# Designing a minibinder against a DUF2383 domain-containing protein

The target is a DUF2383 domain-containing protein from Chitinophagaceae.

Target sequence, which may cover a single domain: MFQTITIPKLHLEYNSWIAELNFCKEEIKFYERHLENIISKHKSTEITSQVEHFQNQFIRHKEVIDELKHDLHLAEKQLAAFAKDLSDAGLVNIKMDNHTKLRDAVHTQRCIFDDLKKDFRHFEASCTT

Starting binder sequence: SNVEDMSLEELKEEARRLHRAFVRELGGSTDPFTKMFLRNMGKFVELVARLDELDPEERKEKVKHVKKTLKFLRSFQ

This is the structural model for those sequences.
Amino acid sequence: MFQTITIPKLHLEYNSWIAELNFCKEEIKFYERHLENIISKHKSTEITSQVEHFQNQFIRHKEVIDELKHDLHLAEKQLAAFAKDLSDAGLVNIKMDNHTKLRDAVHTQRCIFDDLKKDFRHFEASCTT
Amino acid sequence: SNVEDMSLEELKEEARRLHRAFVRELGGSTDPFTKMFLRNMGKFVELVARLDELDPEERKEKVKHVKKTLKFLRSFQ
Repeated sequence: MFQTITIPKLHLEYNSWIAELNFCKEEIKFYERHLENIISKHKSTEITSQVEHFQNQFIRHKEVIDELKHDLHLAEKQLAAFAKDLSDAGLVNIKMDNHTKLRDAVHTQRCIFDDLKKDFRHFEASCTT
Repeated sequence: SNVEDMSLEELKEEARRLHRAFVRELGGSTDPFTKMFLRNMGKFVELVARLDELDPEERKEKVKHVKKTLKFLRSFQ
């Protein structure tokens, strides 16, 4: 079995997680458009309050995604610089001690986003009955 | 086998050991990042093998960086 934490595998993981987060941001755009459609058709105080709640949740989640993408891009760049500079005796000062923290953060974000999507779908269904 | 305590000959041996381990595990890969890593590991082994050819002050600085590099590489074994 290949080691799961070899340097090339870390590079692939970071790029895969960045791509996953980019897709999450595209999904949020879709949900934000749906929220605008709901508020254009339903004017009750209850529905508009719930729409605002989800709009705020998606905005906050985009901020979480952006912060995590920044951390992943920095980690990926440091790893690539280390691999490139090996022939120069590793002149780049690398501190790569947070991979587990990044993996846990991606997992947590994924779980939170899945729950948010589930809650939105229940809300959306309630608006069409 | 603390890397900070390694002699020059031990550093050479450790660099060769790590390179052989990575080649054994990754050598069949077609991934461009993996190919670059393995190529530069080979260059790193050559650099370490030639440390004793440097003047003493340059060697001292290079050995410091080599030790940092080896410690990081060992964490992926």

Every structure and binding effect described here is computed, not measured.

## Along binder helices 2 and 3

The first design changes T to W at position 34, in binder helix 2, where the threonine rests against target P8. The edit is predicted to be damaging, so the starting sequence remains the working design, the best so far and the basis for the next edit. With tryptophan present, the model cannot place the binder reliably. A plausible reason is that the large indole ring does not fit where a small side chain met the proline.

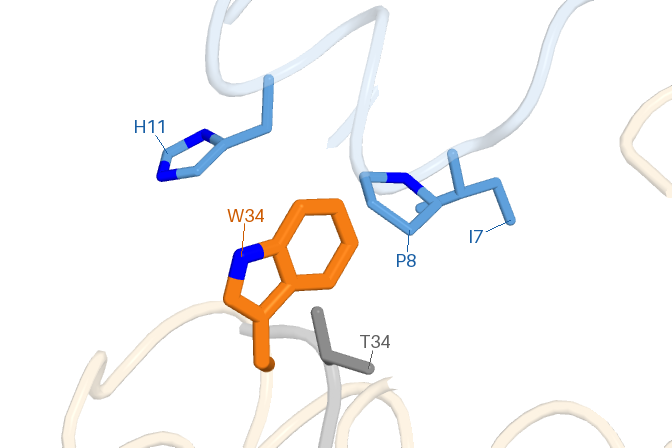
T to W at binder position 34, with the old side chain in gray, the new one in orange, and target I7, P8 and H11 in blue. Throughout, dashed lines are the polar contacts of just the one model drawn; a bond that most other predictions lack is treated as absent in the text.

The next design changes F to I at position 72, in helix 3, where the phenylalanine touches target F82, I94 and M96. Predicted affinity is higher, and I72 enters the working design. The isoleucine lies against target F82 and M96, while the contact with I94 drops away, as does one between binder H65 and target L91. The gain is therefore not a matter of added contacts. A compact, branched side chain may simply fit this hydrophobic patch more comfortably than a ring.

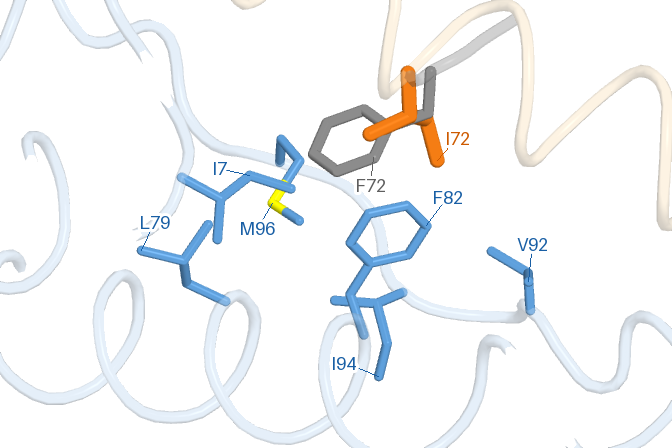
F to I at binder position 72, among target residues including F82, I94 and M96.

Two edits in helix 2 come together: F to Y at position 33 and M to S at position 36. Binder F33 reaches across target I7, P8, H11, A80 and A83, and binder M36 lies on target A83 and K84. The calculation strongly disfavors the pair, and neither is kept. No dependable bound arrangement emerges. Tyrosine may push a hydroxyl into a largely nonpolar site, and serine gives up most of methionine's hydrophobic surface, but this design cannot separate the two effects.

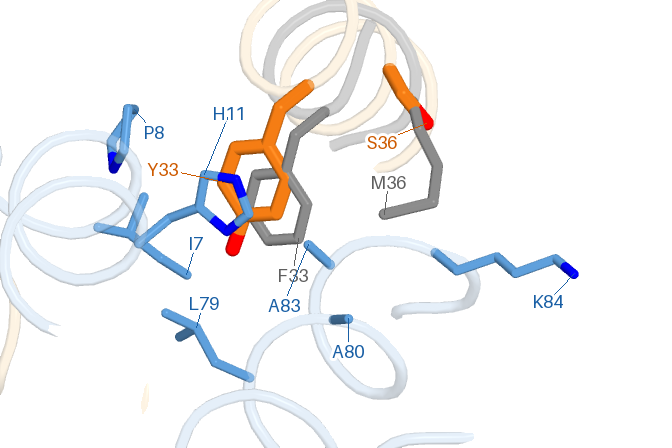
F to Y at binder position 33 and M to S at position 36, with target residues including I7, P8, H11, A80, A83 and K84.

Another design combines N to L at position 40 with K to Q at position 68. Binder N40 hydrogen-bonds to the backbone of target A83 and touches L86, whereas binder K68 only grazes target V92. By the model, this design is far less likely to bind, and both edits are set aside. Its position on the target is uncertain. Leucine is close to asparagine in size but its side chain cannot form hydrogen bonds, which may matter here, although the edit at 68 could also contribute.

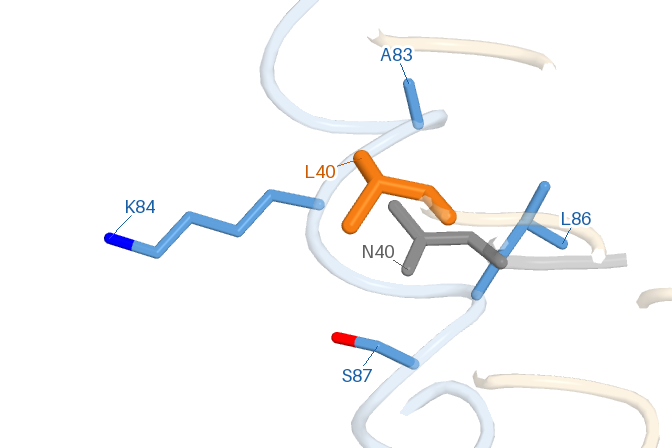
N to L at binder position 40, beside target A83, K84, L86 and S87.

In helix 3, the next edit is S to Q at position 75, where the serine makes no consistent contact with the target. Predicted affinity is much higher, and the working design now carries both I72 and Q75. The glutamine hydrogen-bonds to the backbone of target I94 and M96, and binder K68 gains a hydrogen bond to the backbone of target G90. The likely explanation is reach: glutamine carries an amide, able both to donate and to accept hydrogen bonds, across a gap that serine is too short to span.

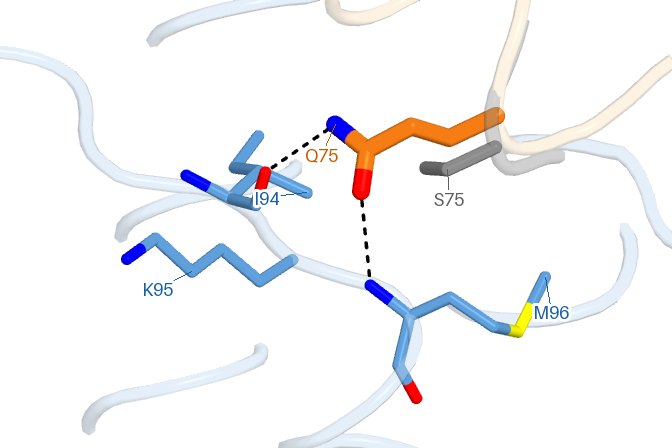
S to Q at binder position 75, with target I94, K95 and M96.

## The interface phenylalanines and position 40

The following design changes F to L at position 33. The binder's ring here bridges two target helices, touching I7, P8 and H11 on one and A80 and A83 on the other. The edit is predicted to be severely damaging, and F33 stays. The model finds no convincing complex for the leucine variant. Since leucine is also nonpolar, hydrophobicity alone seems insufficient, and the size and flat shape of the ring probably matter.

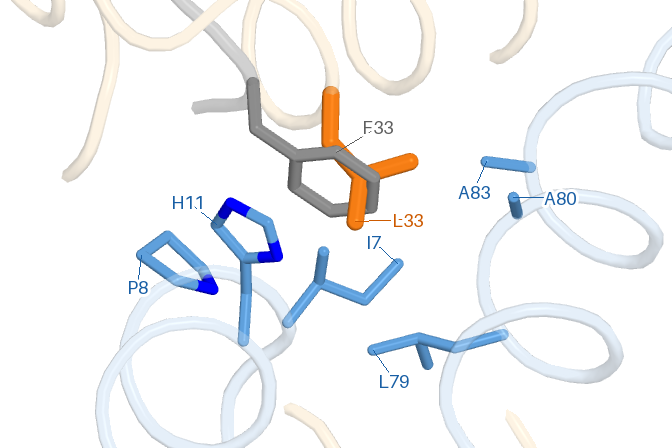
F to L at binder position 33, with target I7, P8, H11, L79, A80 and A83.

In the binder's C-terminal loop, F to Y at position 76 alters a ring that contacts target I5, T6, I7, L10, I94 and M96. The edit is predicted to be tolerated but offers no clear benefit, so the working design keeps F76. Tyrosine retains only target I7, L10 and M96, and binder K68 loses its contacts with target A89 and V92. In exchange, binder H65 meets target A89, binder L73 meets target L86, and binder T69 hydrogen-bonds to the backbone of target G90. These gains and losses may roughly cancel.

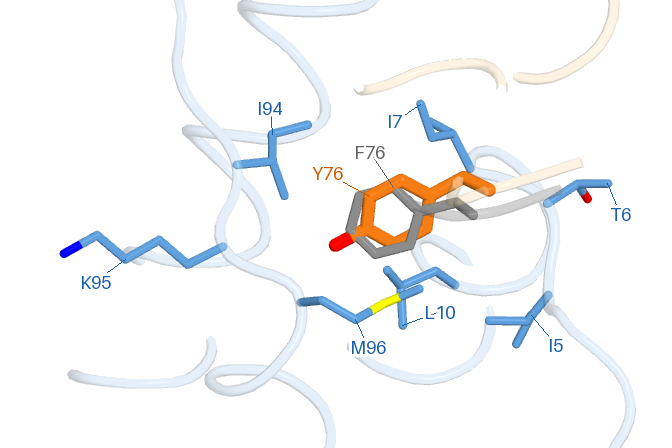
F to Y at binder position 76, with target I5, T6, I7, L10, I94, K95 and M96.

Back in helix 2, a design changes F to D at position 44, where the phenylalanine sits against target L86. Predicted affinity is far lower, and the edit is dropped. The aspartate still touches L86, so the partner is the same but the chemistry differs. A carboxylate beside a leucine probably gives up favorable interactions with water and receives no charge or hydrogen bond in return.

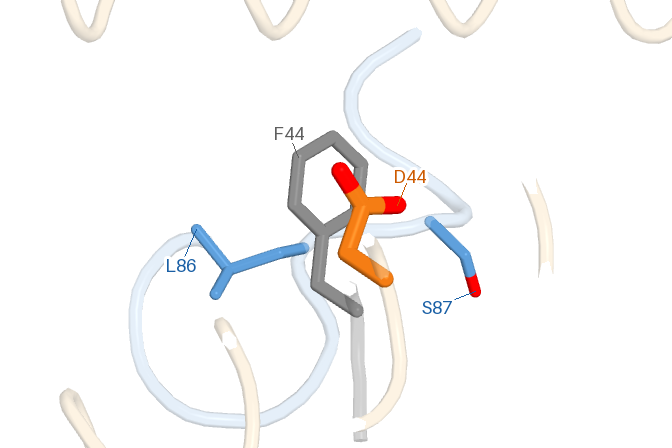
F to D at binder position 44, next to target L86 and S87.

Next comes N to W at position 40. In the working design, this asparagine hydrogen-bonds to the backbone of target A83 and K84. The edit is heavily disfavored by the calculation, and N40 is retained. The binder no longer has a well-defined placement. With no second edit involved, this result shows that position 40 is itself sensitive, perhaps because a bulky, mostly nonpolar group cannot stand in for a small polar one so near the target backbone.

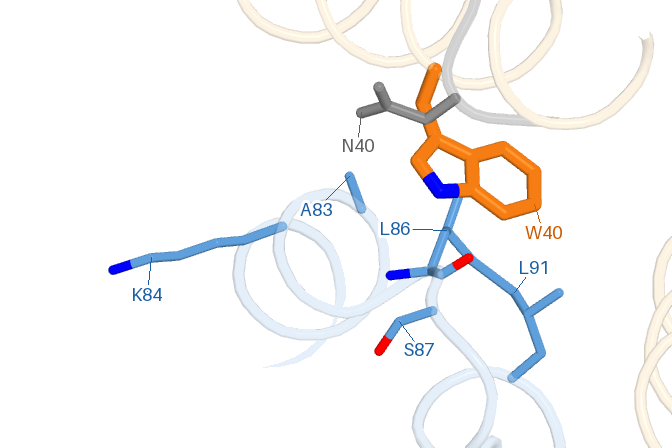
N to W at binder position 40, with target A83, K84, L86, S87 and L91.

Another design changes F to I at position 33, replacing the ring that contacts target I7, P8, H11, A80 and A83. The model rates it much less likely to bind, and the working design is unchanged. As with leucine, no trustworthy complex is predicted, which supports the idea that a smaller aliphatic group cannot bridge the two target helices. The same substitution is favored at binder position 72, so its value depends on the surroundings.

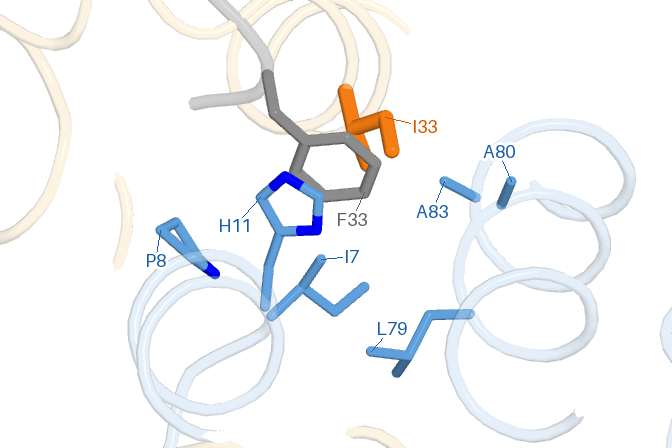
F to I at binder position 33, with target I7, P8, H11, L79, A80 and A83.

## Around target T6 and P8

The edit T to Y at position 34 replaces the binder threonine that leans on target P8. Predicted affinity is lower, so T34 stays. The tyrosine touches target P8 and H11 and hydrogen-bonds to the P8 backbone, but the binder shifts on the target. Binder D31 gains a hydrogen bond to target H11, and binder F33 and H65 reach target L79 and A89, respectively. Meanwhile, binder F33 loses target I7 and P8, and binder F37 also loses I7. Making room for a large ring at 34 appears to displace packing that is worth more than the new contacts, a reading consistent with the tryptophan result.

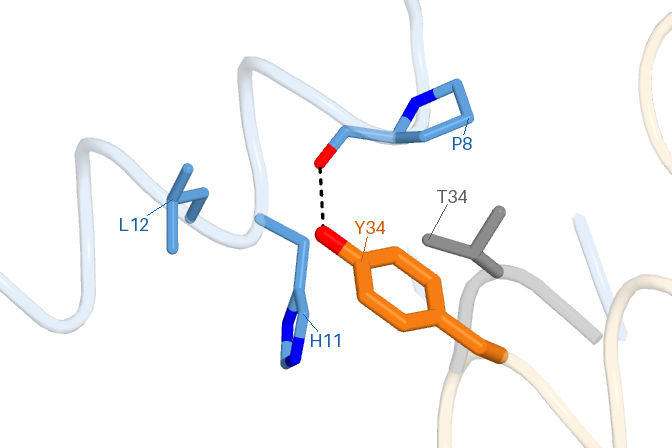
T to Y at binder position 34, with target P8, H11 and L12.

In helix 1, a design changes F to R at position 22, where the phenylalanine has no lasting contact with the target. Predicted affinity is essentially unchanged, and the edit is not carried forward. The arginine just brushes target T6, and binder K68 loses its hydrogen bond to the backbone of target G90. This position probably lies far enough toward the rim to accept very different side chains.

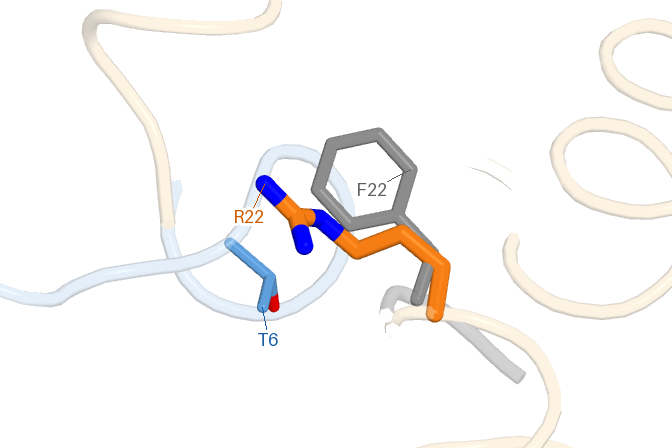
F to R at binder position 22, near target T6.

Also in helix 1, L to F at position 26 replaces a leucine that contacts target P8. The calculation disfavors this edit, and L26 remains. The phenylalanine touches target T6, P8 and K9, binder F33 picks up target L79, and binder K68 loses a hydrogen bond to the backbone of target A89. The contacts do not readily explain the outcome, though the larger ring might crowd the area around P8.

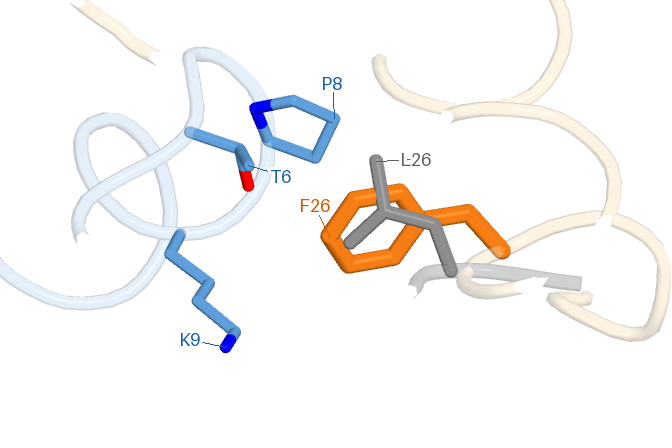
L to F at binder position 26, with target T6, P8 and K9.

## Polar side chains facing the target

One design pairs N to S at position 40 with H to Q at position 65. Binder N40 hydrogen-bonds to the backbone of target A83 and K84, and binder H65 skims the target loop from S87 to G90. Together the edits are predicted to be tolerated, with no clear gain, and neither is adopted. Serine keeps the backbone hydrogen bonds and touches target L86, while Q65 makes only glancing contact with target S87 and A89. Elsewhere, binder Q75 settles against target M96 and binder F76 loses target T6. Set beside the leucine and tryptophan designs, this suggests that position 40 suits a small hydrogen-bonding side chain.

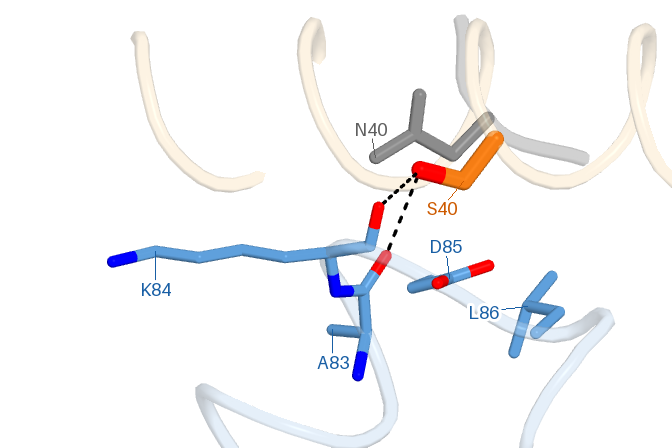
N to S at binder position 40, with target A83, K84, D85 and L86.

The edit E to D at position 25 shortens a helix 1 glutamate that lightly touches target T4 and T6. By the model, the design is about as likely to bind as before, and the working design keeps E25. The aspartate makes no persistent contact with the target, so the glutamate's faint contacts presumably contribute little.

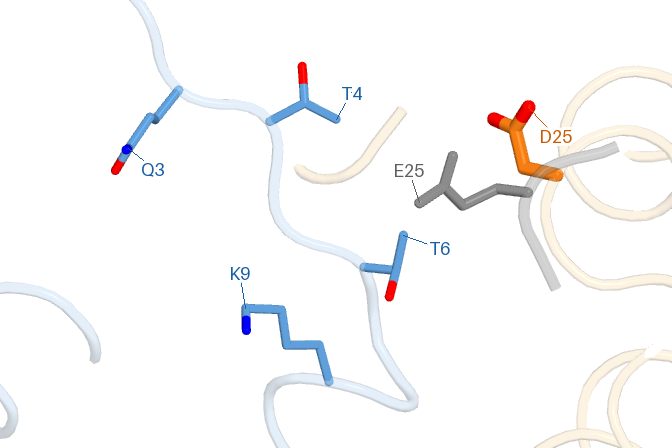
E to D at binder position 25, with target Q3, T4, T6 and K9.

In the same helix, F to Q at position 22 is combined with E to K at position 25. Binder F22 has no regular partner on the target, and binder E25 only grazes target T4 and T6. The pair is predicted to be advantageous, and both edits join the working design. Binder K25 now rests against target T6, Q22 touches it lightly, and binder F76 loses its contact with it. Lysine's long hydrocarbon stem may offer the threonine a better surface, and glutamine may suit the rim better than phenylalanine. Neither edit is tested alone, so the credit belongs to the pair.

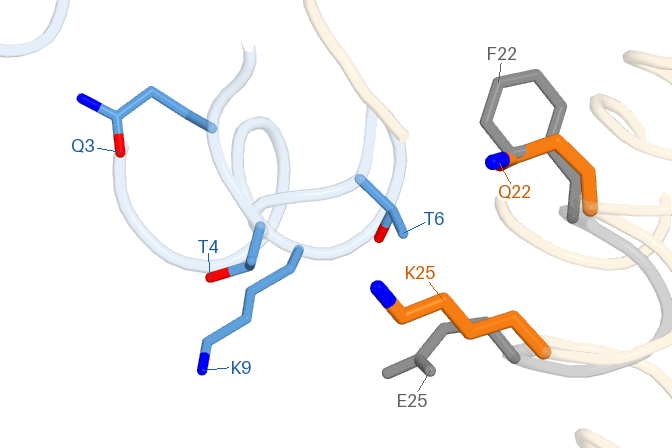
F to Q at binder position 22 and E to K at position 25, with target Q3, T4, T6 and K9.

## The interface as a whole

The best design overall carries F to Q at position 22, E to K at position 25, F to I at position 72 and S to Q at position 75. Its predicted affinity is far higher than that of the starting binder, and its interface is modelled with confidence.

Final binder sequence: SNVEDMSLEELKEEARRLHRAQVRKLGGSTDPFTKMFLRNMGKFVELVARLDELDPEERKEKVKHVKKTLKILRQFQ

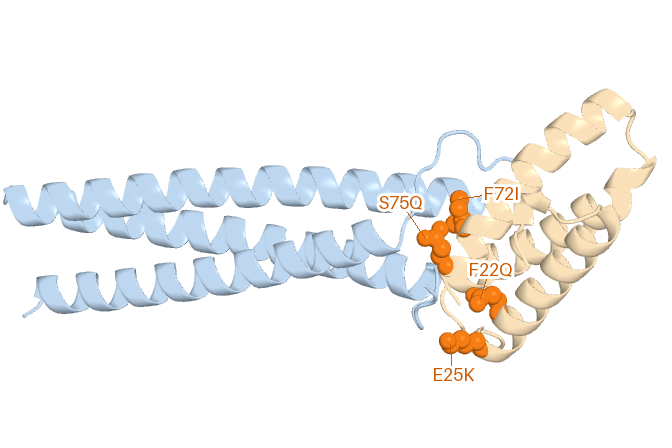
The whole final complex, with the target in pale blue, the binder in pale orange, and side chains that differ from the start as orange spheres.

The predictions favor a binder whose helix 2 presents a mostly hydrophobic face, with phenylalanine at 33 spanning target I7, P8, H11, A80 and A83, and phenylalanine at 44 against target L86. Within that face, position 40 is best kept small and polar, to bond with the backbone of target A83 and K84. Binder M36, F37, M41, L47, T69 and L73 add further packing, though none is varied on its own.

On helix 3, the calculation prefers isoleucine to phenylalanine at 72, beside target F82 and I94, and strongly prefers glutamine to serine at 75, where it reaches the backbone of target M96. Binder K68 adds hydrogen bonds to the backbone of target G90 and V92, and loop position 76 accepts either phenylalanine or tyrosine. On helix 1, Q22 and K25 are favored together near target T6.

The predictions argue against replacing the binder's ring at 33 with leucine or isoleucine, putting aspartate at 44, placing a bulky nonpolar residue at 40, and introducing aromatic rings at 26 or 34, where the smaller leucine and threonine are favored beside target P8.